A binder for this bacterial YCII-related domain-containing protein had to cover a surface rich in methionine and other nonpolar residues, interspersed with polar and charged groups. The chemical problem was to exclude water from the greasy parts without crowding the target or stranding a charge.

Target sequence: MRIMGLLKADKHSEAGAPPSMEMMQRMGTFVEEITKAGVMLSTDGLTPTSKGKRVRLSDGKVTVTDGPFTESKELIASYALFQVKTMDEAVKWTTRFLEVLGEGECELRPLFEASDFSPEETKR

Starting minibinder, 65 residues: SFREDQARSARRVRRFLEARDAESARREAEAFFRRLVRMGETKAAVSREYFVLVKRLGRLEEALR

Structure prediction before any mutation:
Amino acid sequence: MRIMGLLKADKHSEAGAPPSMEMMQRMGTFVEEITKAGVMLSTDGLTPTSKGKRVRLSDGKVTVTDGPFTESKELIASYALFQVKTMDEAVKWTTRFLEVLGEGECELRPLFEASDFSPEETKR
Amino acid sequence: SFREDQARSARRVRRFLEARDAESARREAEAFFRRLVRMGETKAAVSREYFVLVKRLGRLEEALR
Repeated sequence: MRIMGLLKADKHSEAGAPPSMEMMQRMGTFVEEITKAGVMLSTDGLTPTSKGKRVRLSDGKVTVTDGPFTESKELIASYALFQVKTMDEAVKWTTRFLEVLGEGECELRPLFEASDFSPEETKR
Repeated sequence: SFREDQARSARRVRRFLEARDAESARREAEAFFRRLVRMGETKAAVSREYFVLVKRLGRLEEALR
């Protein structure tokens, strides 16, 4: 099953502080392990919301709002797509990830199966 | 571009590790972390190759203590 992991942003990631060497080295060990297990399908980090925009369509009108979005409590710092047998496996990998970070919160959401809802290229 | 900067930094770090020059490798990696932020990237933009190099640096530093 595929599960999306969403790391919540905190004030340090929104401030853009450089990572420590120690944390980067522990993350390197974790990345090696999860990759060898074949669990990590895709992962990437997001820039602080100061570099972001929101696009809203309401009543037929588009508005675009520049970041930062510091009042939002559901900001995302990074994502990972897991290939696991169970949700419990995803929880275990996520727990180890958060132990490397020292603190944080991830939301884990199963994906719909891609065969049912995959976007297709138009070939007409 | 960030991808080109990362590739150059990775090559320099790898050369320092091959020479067992942990101090120069650490200086380059820490300089790269600062450039990462200045370019508007986060640690999640760092390649798997670079994480492997950073792990190797830690092992070399332990071996030299």

All structures were computed, and every verdict on binding was a prediction drawn from them, not a measurement. Each candidate carried mutations in the binder and was compared with its parent, the best design so far, here called the incumbent.

## Candidate 1: position 58

On a first reading of the prediction, alanine in place of Gly58 seemed neutral for binding. The glycine, in helix 3, had only grazed target Gln25, so a methyl group perhaps had little to reach. The variant could not be placed reliably on the target, and the incumbent stayed.

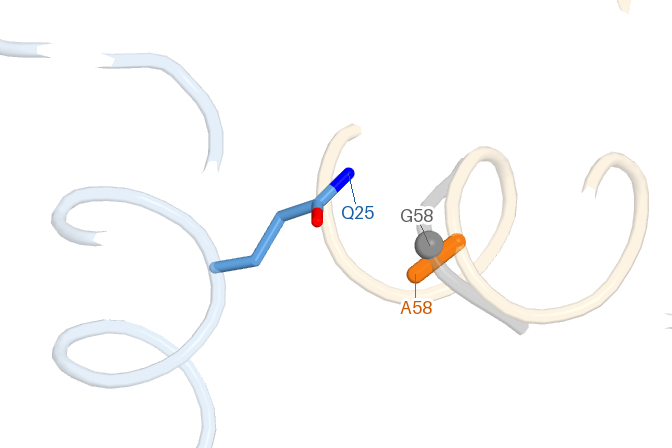
Alanine (orange, the new residue) in place of Gly58 (gray, the old), with Gln25 of the target (blue). In every panel, a dashed line is a polar contact in that particular model; only those that persist from model to model count as bonds in the text.

## Candidate 2: position 61

Histidine in place of Glu61 probably impaired binding, according to the prediction, and was dropped. This helix 3 glutamate had scarcely met target Gln25, and the variant's binding geometry was uncertain, so the contacts did not explain the loss.

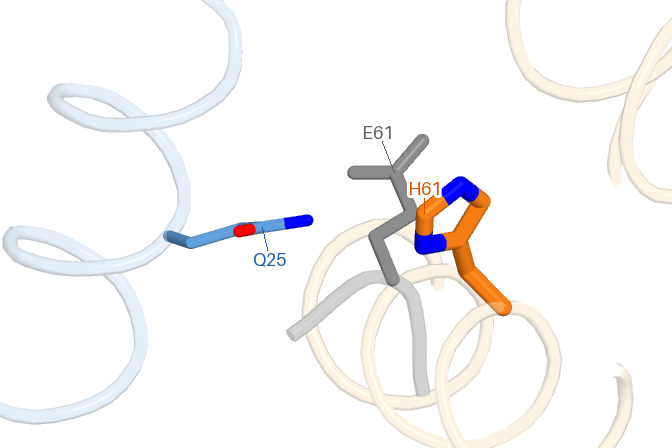
Histidine in place of Glu61, with target Gln25.

## Candidate 3: position 40

Given asparagine in place of Gly40, the variant was expected to match the incumbent in binding. This loop glycine had no consistent partner on the target, and no dependable arrangement emerged for the mutant. Glycine was retained.

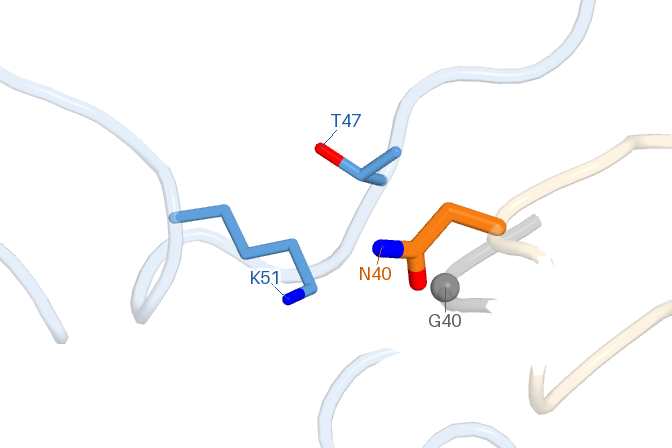
Asparagine in place of Gly40, with target Thr47 and Lys51.

## Candidate 4: positions 29, 54 and 55

Glutamate in place of Ala29, leucine in place of Val54 and arginine in place of Lys55 may have made the binder less potent, the modelling suggested. Ala29, in helix 2, had brushed target Met21. In helix 3, Val54 had rested on target Met24 and Gln25, while Lys55 lay across target Gly28 and Thr29 and formed a salt bridge with Glu32. Without a trustworthy model of the new complex, no single mutation could be blamed, and none was kept.

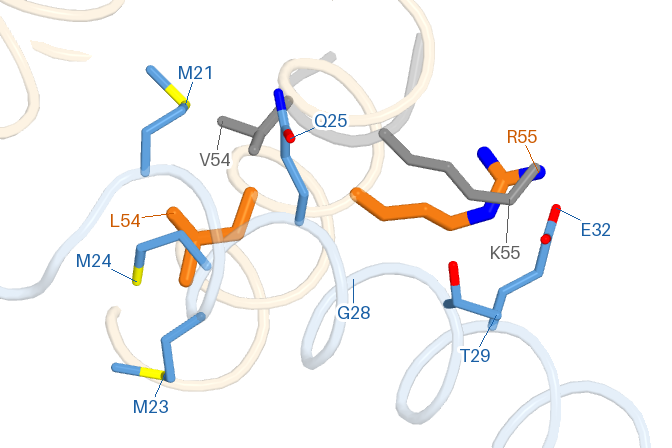
Arginine in place of Lys55 and leucine in place of Val54, superimposed on the earlier design's pose, with target Met24, Gln25, Gly28 and Glu32.

## Candidate 5: position 51

The binder bearing leucine in place of Phe51 was predicted to engage the target more tightly than the incumbent. From helix 3, the phenylalanine had touched target Met24 and Met27. Leucine kept the Met27 contact, and binder Val54 now reached target Met21. A smaller, still nonpolar side chain may have let the helix settle more comfortably. This candidate became the incumbent.

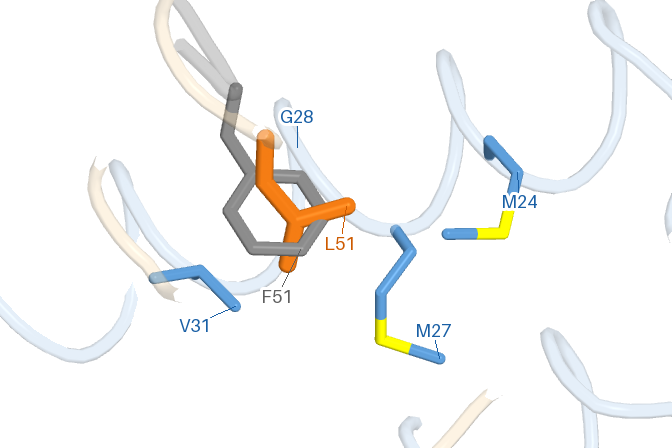
Leucine in place of Phe51, with target Met24, Met27, Gly28 and Val31.

## Candidate 6: positions 54 and 55

With leucine in place of Val54 and alanine in place of Lys55, the binder likely bound far more tightly, as modelled. Leu54 kept contact with target Met24 and Gln25 and added a backbone hydrogen bond to the latter. Ala55 sat against target Gly28, giving up lysine's contact with Thr29 and salt bridge to Glu32. Elsewhere, binder Ala29, Lys43 and Val52 gained contacts with target Met21, Met24 and Glu32, respectively, while binder Arg48 lost its hydrogen bond to target Thr35.

Glycine leaves a shallow hollow on a helix, and a methyl group facing it plausibly allowed a closer approach. Neither mutation was tested alone, however, and both were carried forward.

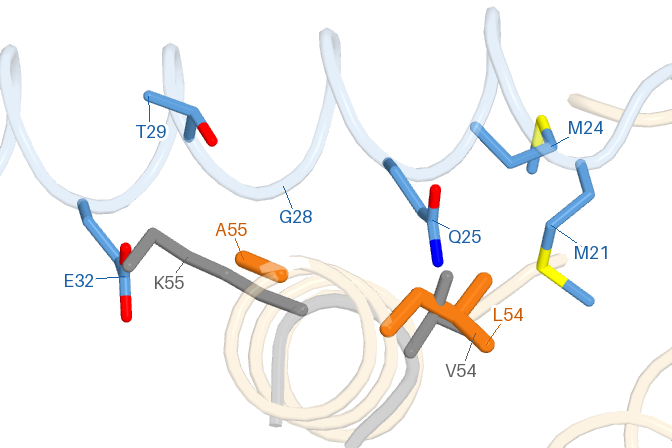
Leucine in place of Val54 and alanine in place of Lys55, with target Met24, Gln25, Gly28 and Glu32.

## Candidate 7: positions 33, 44 and 48

Valine in place of Phe33, phenylalanine in place of Ala44 and lysine in place of Arg48 together seemed to help predicted binding. In the loop, Ala44 had only skimmed target Gly45 and Ala77, whereas the aromatic ring lay against Leu7, Ser13 and Ala77. In helix 2, Val33 kept target Met24 but relinquished Pro19 and Met21. Lys48, in helix 3, met target Val31 and Thr43 as arginine had.

Binder Val52 gained target Val31, while binder Arg26, Val37 and Lys43 gave up some packing. Burial of the new ring may have outweighed the losses, although its share was not isolated. All three mutations entered the incumbent.

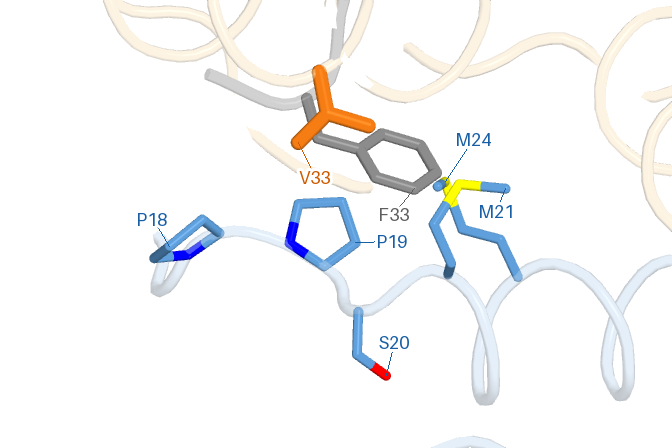
Valine in place of Phe33, with target Pro19, Met21 and Met24.

## Candidate 8: positions 30, 51 and 55

Isoleucine in place of Glu30, lysine in place of Leu51 and arginine in place of Ala55 probably impaired binding severely, by the computed estimate. Glu30, in helix 2, had contacted target Met21, Leu51 target Met24 and Met27, and Ala55 target Gly28. The new complex was too uncertain to interpret, but a charge among methionines and a long side chain opposite glycine were both plausible liabilities. The incumbent stood.

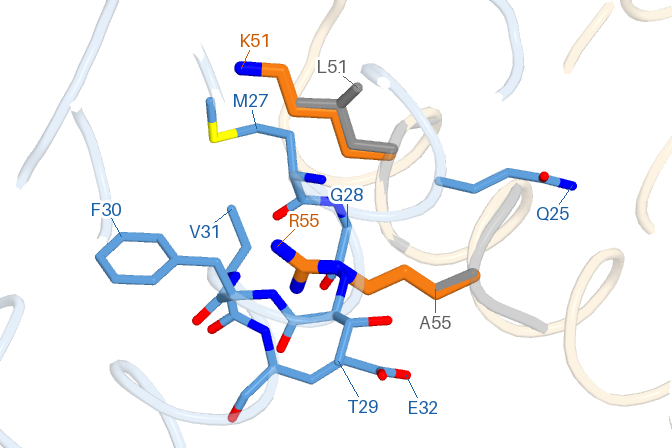
Lysine in place of Leu51 and arginine in place of Ala55, superimposed on the earlier design's pose, with target Met27, Gly28, Val31 and Glu32.

## Candidate 9: positions 41 and 61

Given aspartate in place of Glu41 and phenylalanine in place of Glu61, the variant was expected to fall short of the incumbent. In the loop, Asp41 preserved the salt bridge to target Lys51 and added contact with Pro48. Phe61 found no lasting partner, and binder Val52 lost target Val31. The cause remained unclear, and both mutations were set aside.

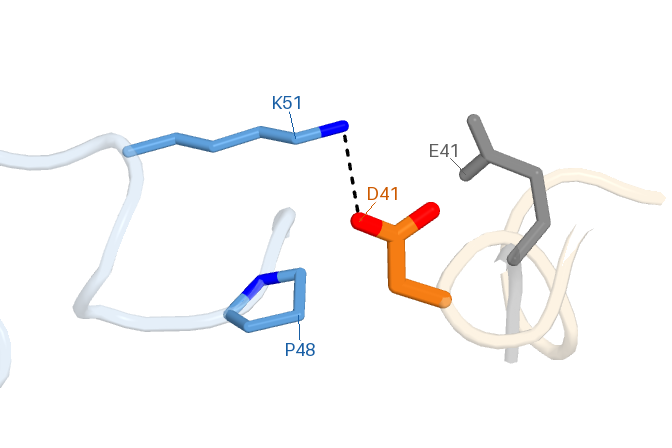
Aspartate in place of Glu41, with target Pro48 and Lys51.

## Candidate 10: position 57

Isoleucine in place of Leu57 appeared to leave predicted potency about the same. The helix 3 leucine had lightly touched target Met21 and Gln25, and its isomer grazed only Gln25, suggesting a peripheral position. Binder Val46 lost contact with target Met24 at no evident cost. Leucine stayed.

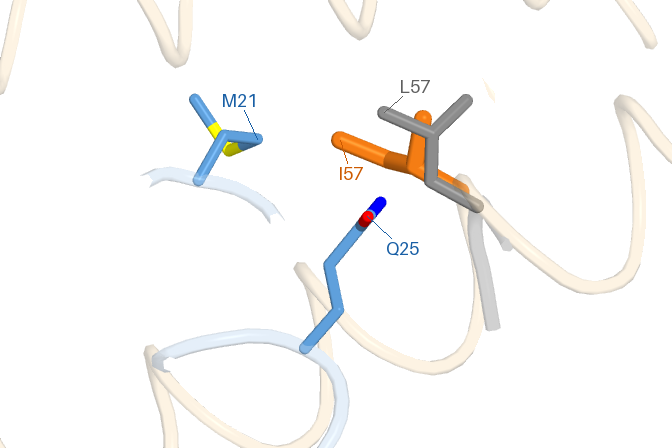
Isoleucine in place of Leu57, with target Met21 and Gln25.

## Candidate 11: positions 55 and 61

The binder bearing tyrosine in place of Ala55 and isoleucine in place of Glu61 was predicted to hold the target far less tightly. Tyrosine spread over target Gly28, Thr29 and Glu32, but binder Val52 lost target Val31 and Glu32, and binder Leu54 lost its backbone hydrogen bond. The ring may have wedged the helices apart, although Ile61, which made no stable contact, could also have contributed. Neither was kept.

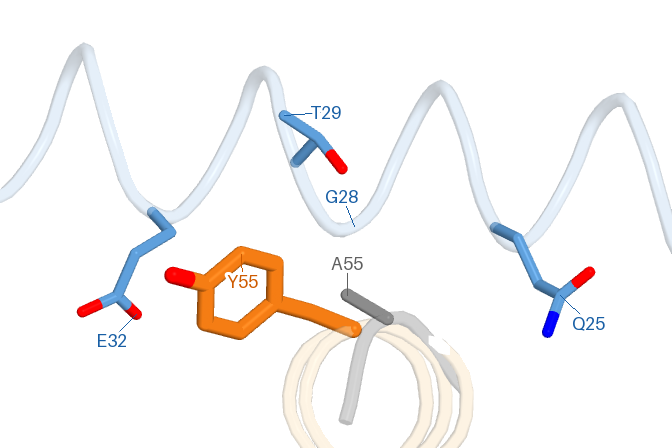
Tyrosine in place of Ala55, with target Gln25, Gly28, Thr29 and Glu32.

## Candidate 12: positions 41, 43 and 61

With glycine in place of Glu41, serine in place of Lys43 and phenylalanine in place of Glu61, the modelled binder likely bound more loosely. Glycine forfeited the salt bridge to target Lys51, serine touched target Met23 and Met24 instead of Pro19 and Leu101, and Phe61 again lacked a partner. Binder Val37 gained target Pro19, but binder Phe44 lost target Ser13. The loop was perhaps less well anchored, and the incumbent remained.

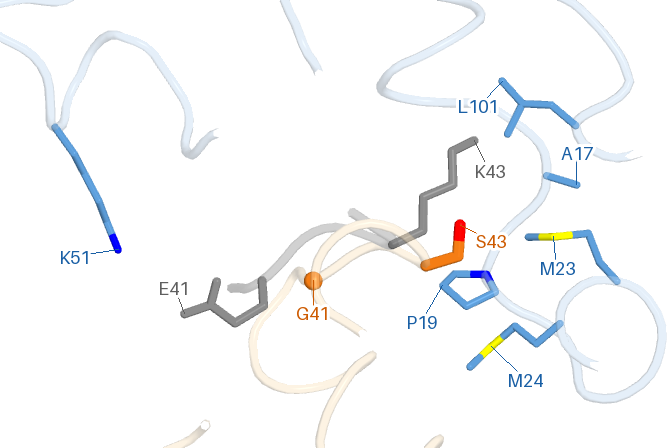
Serine in place of Lys43 and glycine in place of Glu41, with target Pro19, Met23, Met24, Lys51 and Leu101.

## Candidate 13: position 55

Threonine in place of Ala55 seemed to hurt predicted binding. It contacted target Gly28 and Thr29 and hydrogen-bonded to the backbone of Gln25 and Thr29, yet binder Leu54 lost its packing against target Gln25. This isolated change suggested that even modest bulk here cost more than hydrogen bonds repaid. Alanine was retained.

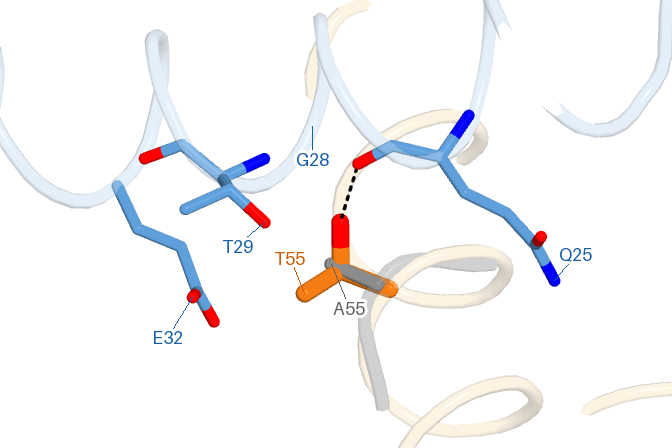
Threonine in place of Ala55, with target Gln25, Gly28, Thr29 and Glu32.

## Candidate 14: positions 29 and 30

Leucine in place of Ala29 and tryptophan in place of Glu30 probably weakened binding greatly, the computation indicated. Both original residues had lain against target Met21, but neither replacement held any consistent contact. Binder Val46 lost target Met24, while binder Arg3 formed a salt bridge with target Asp44, hinting that the added bulk had shifted the binder. The pair was discarded.

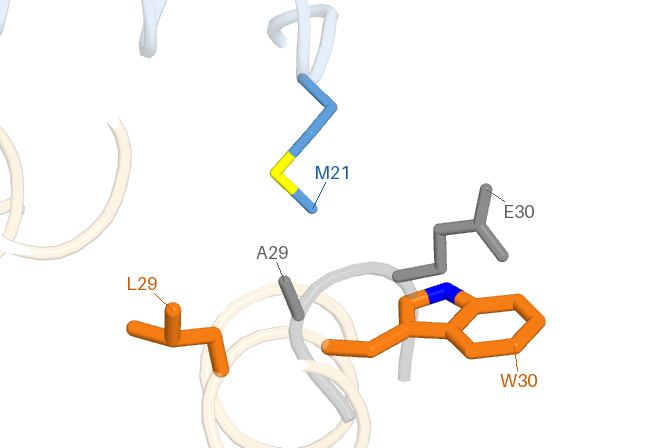
Leucine in place of Ala29 and tryptophan in place of Glu30, with target Met21.

## Candidate 15: position 30

Given leucine in place of Glu30, the variant was expected to bind about as well as the incumbent. Leucine maintained contact with target Met21, although binder Val46 lost target Met24. The methionine apparently accepted either leucine or the hydrocarbon stem of glutamate. The incumbent was unchanged.

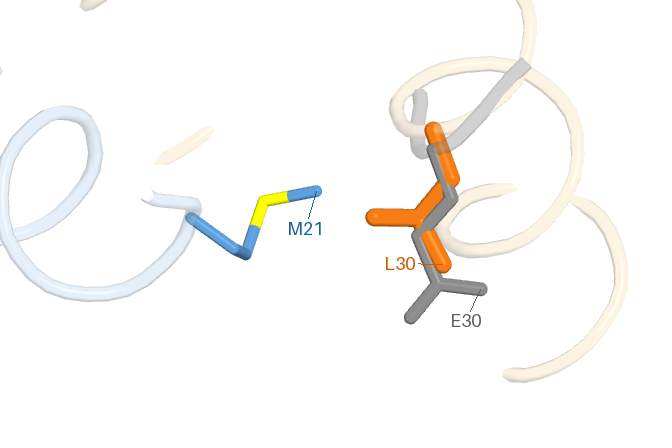
Leucine in place of Glu30, with target Met21.

## Candidate 16: positions 44 and 59

Asparagine in place of Phe44 and tyrosine in place of Arg59 may have rendered the binder less potent, as predicted. Asparagine lost target Leu7 and only brushed Ser13, Gly45, Leu46 and Ala77. In helix 3, Tyr59 exchanged a salt bridge with target Glu32 for hydrogen bonds to Thr29 and Glu32. Binder Arg56 took over the bridge, and binder Val33 lost target Met24. Loss of the ring's packing at position 44 was a plausible but unproven cause, and neither mutation was adopted.

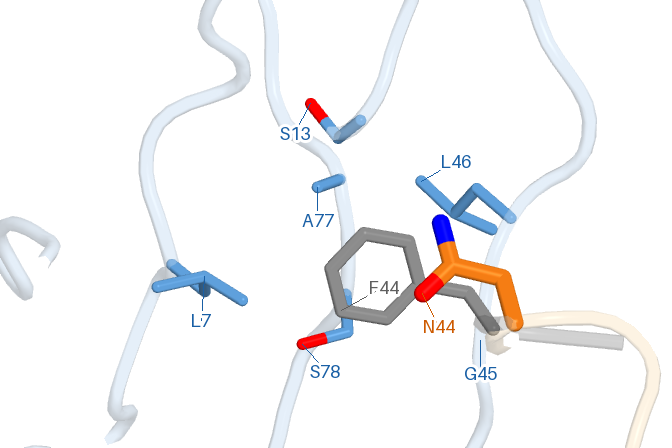
Asparagine in place of Phe44, with target Leu7, Ser13, Gly45, Leu46 and Ala77.

## What the target favored

Candidate 7 was the best design overall, with a confidently modelled interface and far better predicted binding than the start. It carried Val33, Phe44, Lys48, Leu51, Leu54 and Ala55.

Final sequence: SFREDQARSARRVRRFLEARDAESARREAEAFVRRLVRMGETKFAVSKEYLVLLARLGRLEEALR

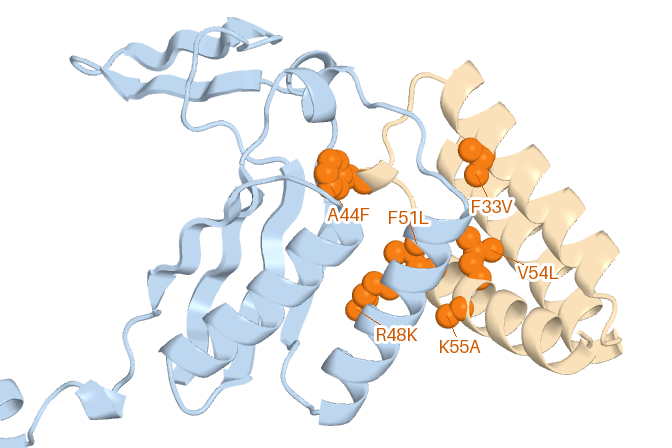
The final complex, with the target pale blue, the binder pale orange and side chains that differ from the start as orange spheres.

The predictions favored compact aliphatic side chains against the target's methionine-rich helix: binder Leu51 on target Met24 and Met27, Leu54 on target Met21, Met24 and Gln25, and Ala55 opposite target Gly28. Binder Ala29, Val33 and Val52 extended this surface. In the loop, the preferred design set the large Phe44 against target Leu7, Ser13 and Ala77, and the long Lys43 against target Pro19 and Leu101. Binder Glu41 and Arg59 supplied complementary charges for target Lys51 and Glu32, respectively.

Single mutations most directly supported leucine at binder position 51 and alanine at 55, and the predictions argued against anything larger at 55, even when it added polar bonds. Combined mutations also cautioned against a charge at 51, a small polar residue at 44 and simultaneous bulk at 29 and 30. Every candidate that replaced binder Glu61 fared worse, so the predictions favored keeping it, although its contacts did not reveal why.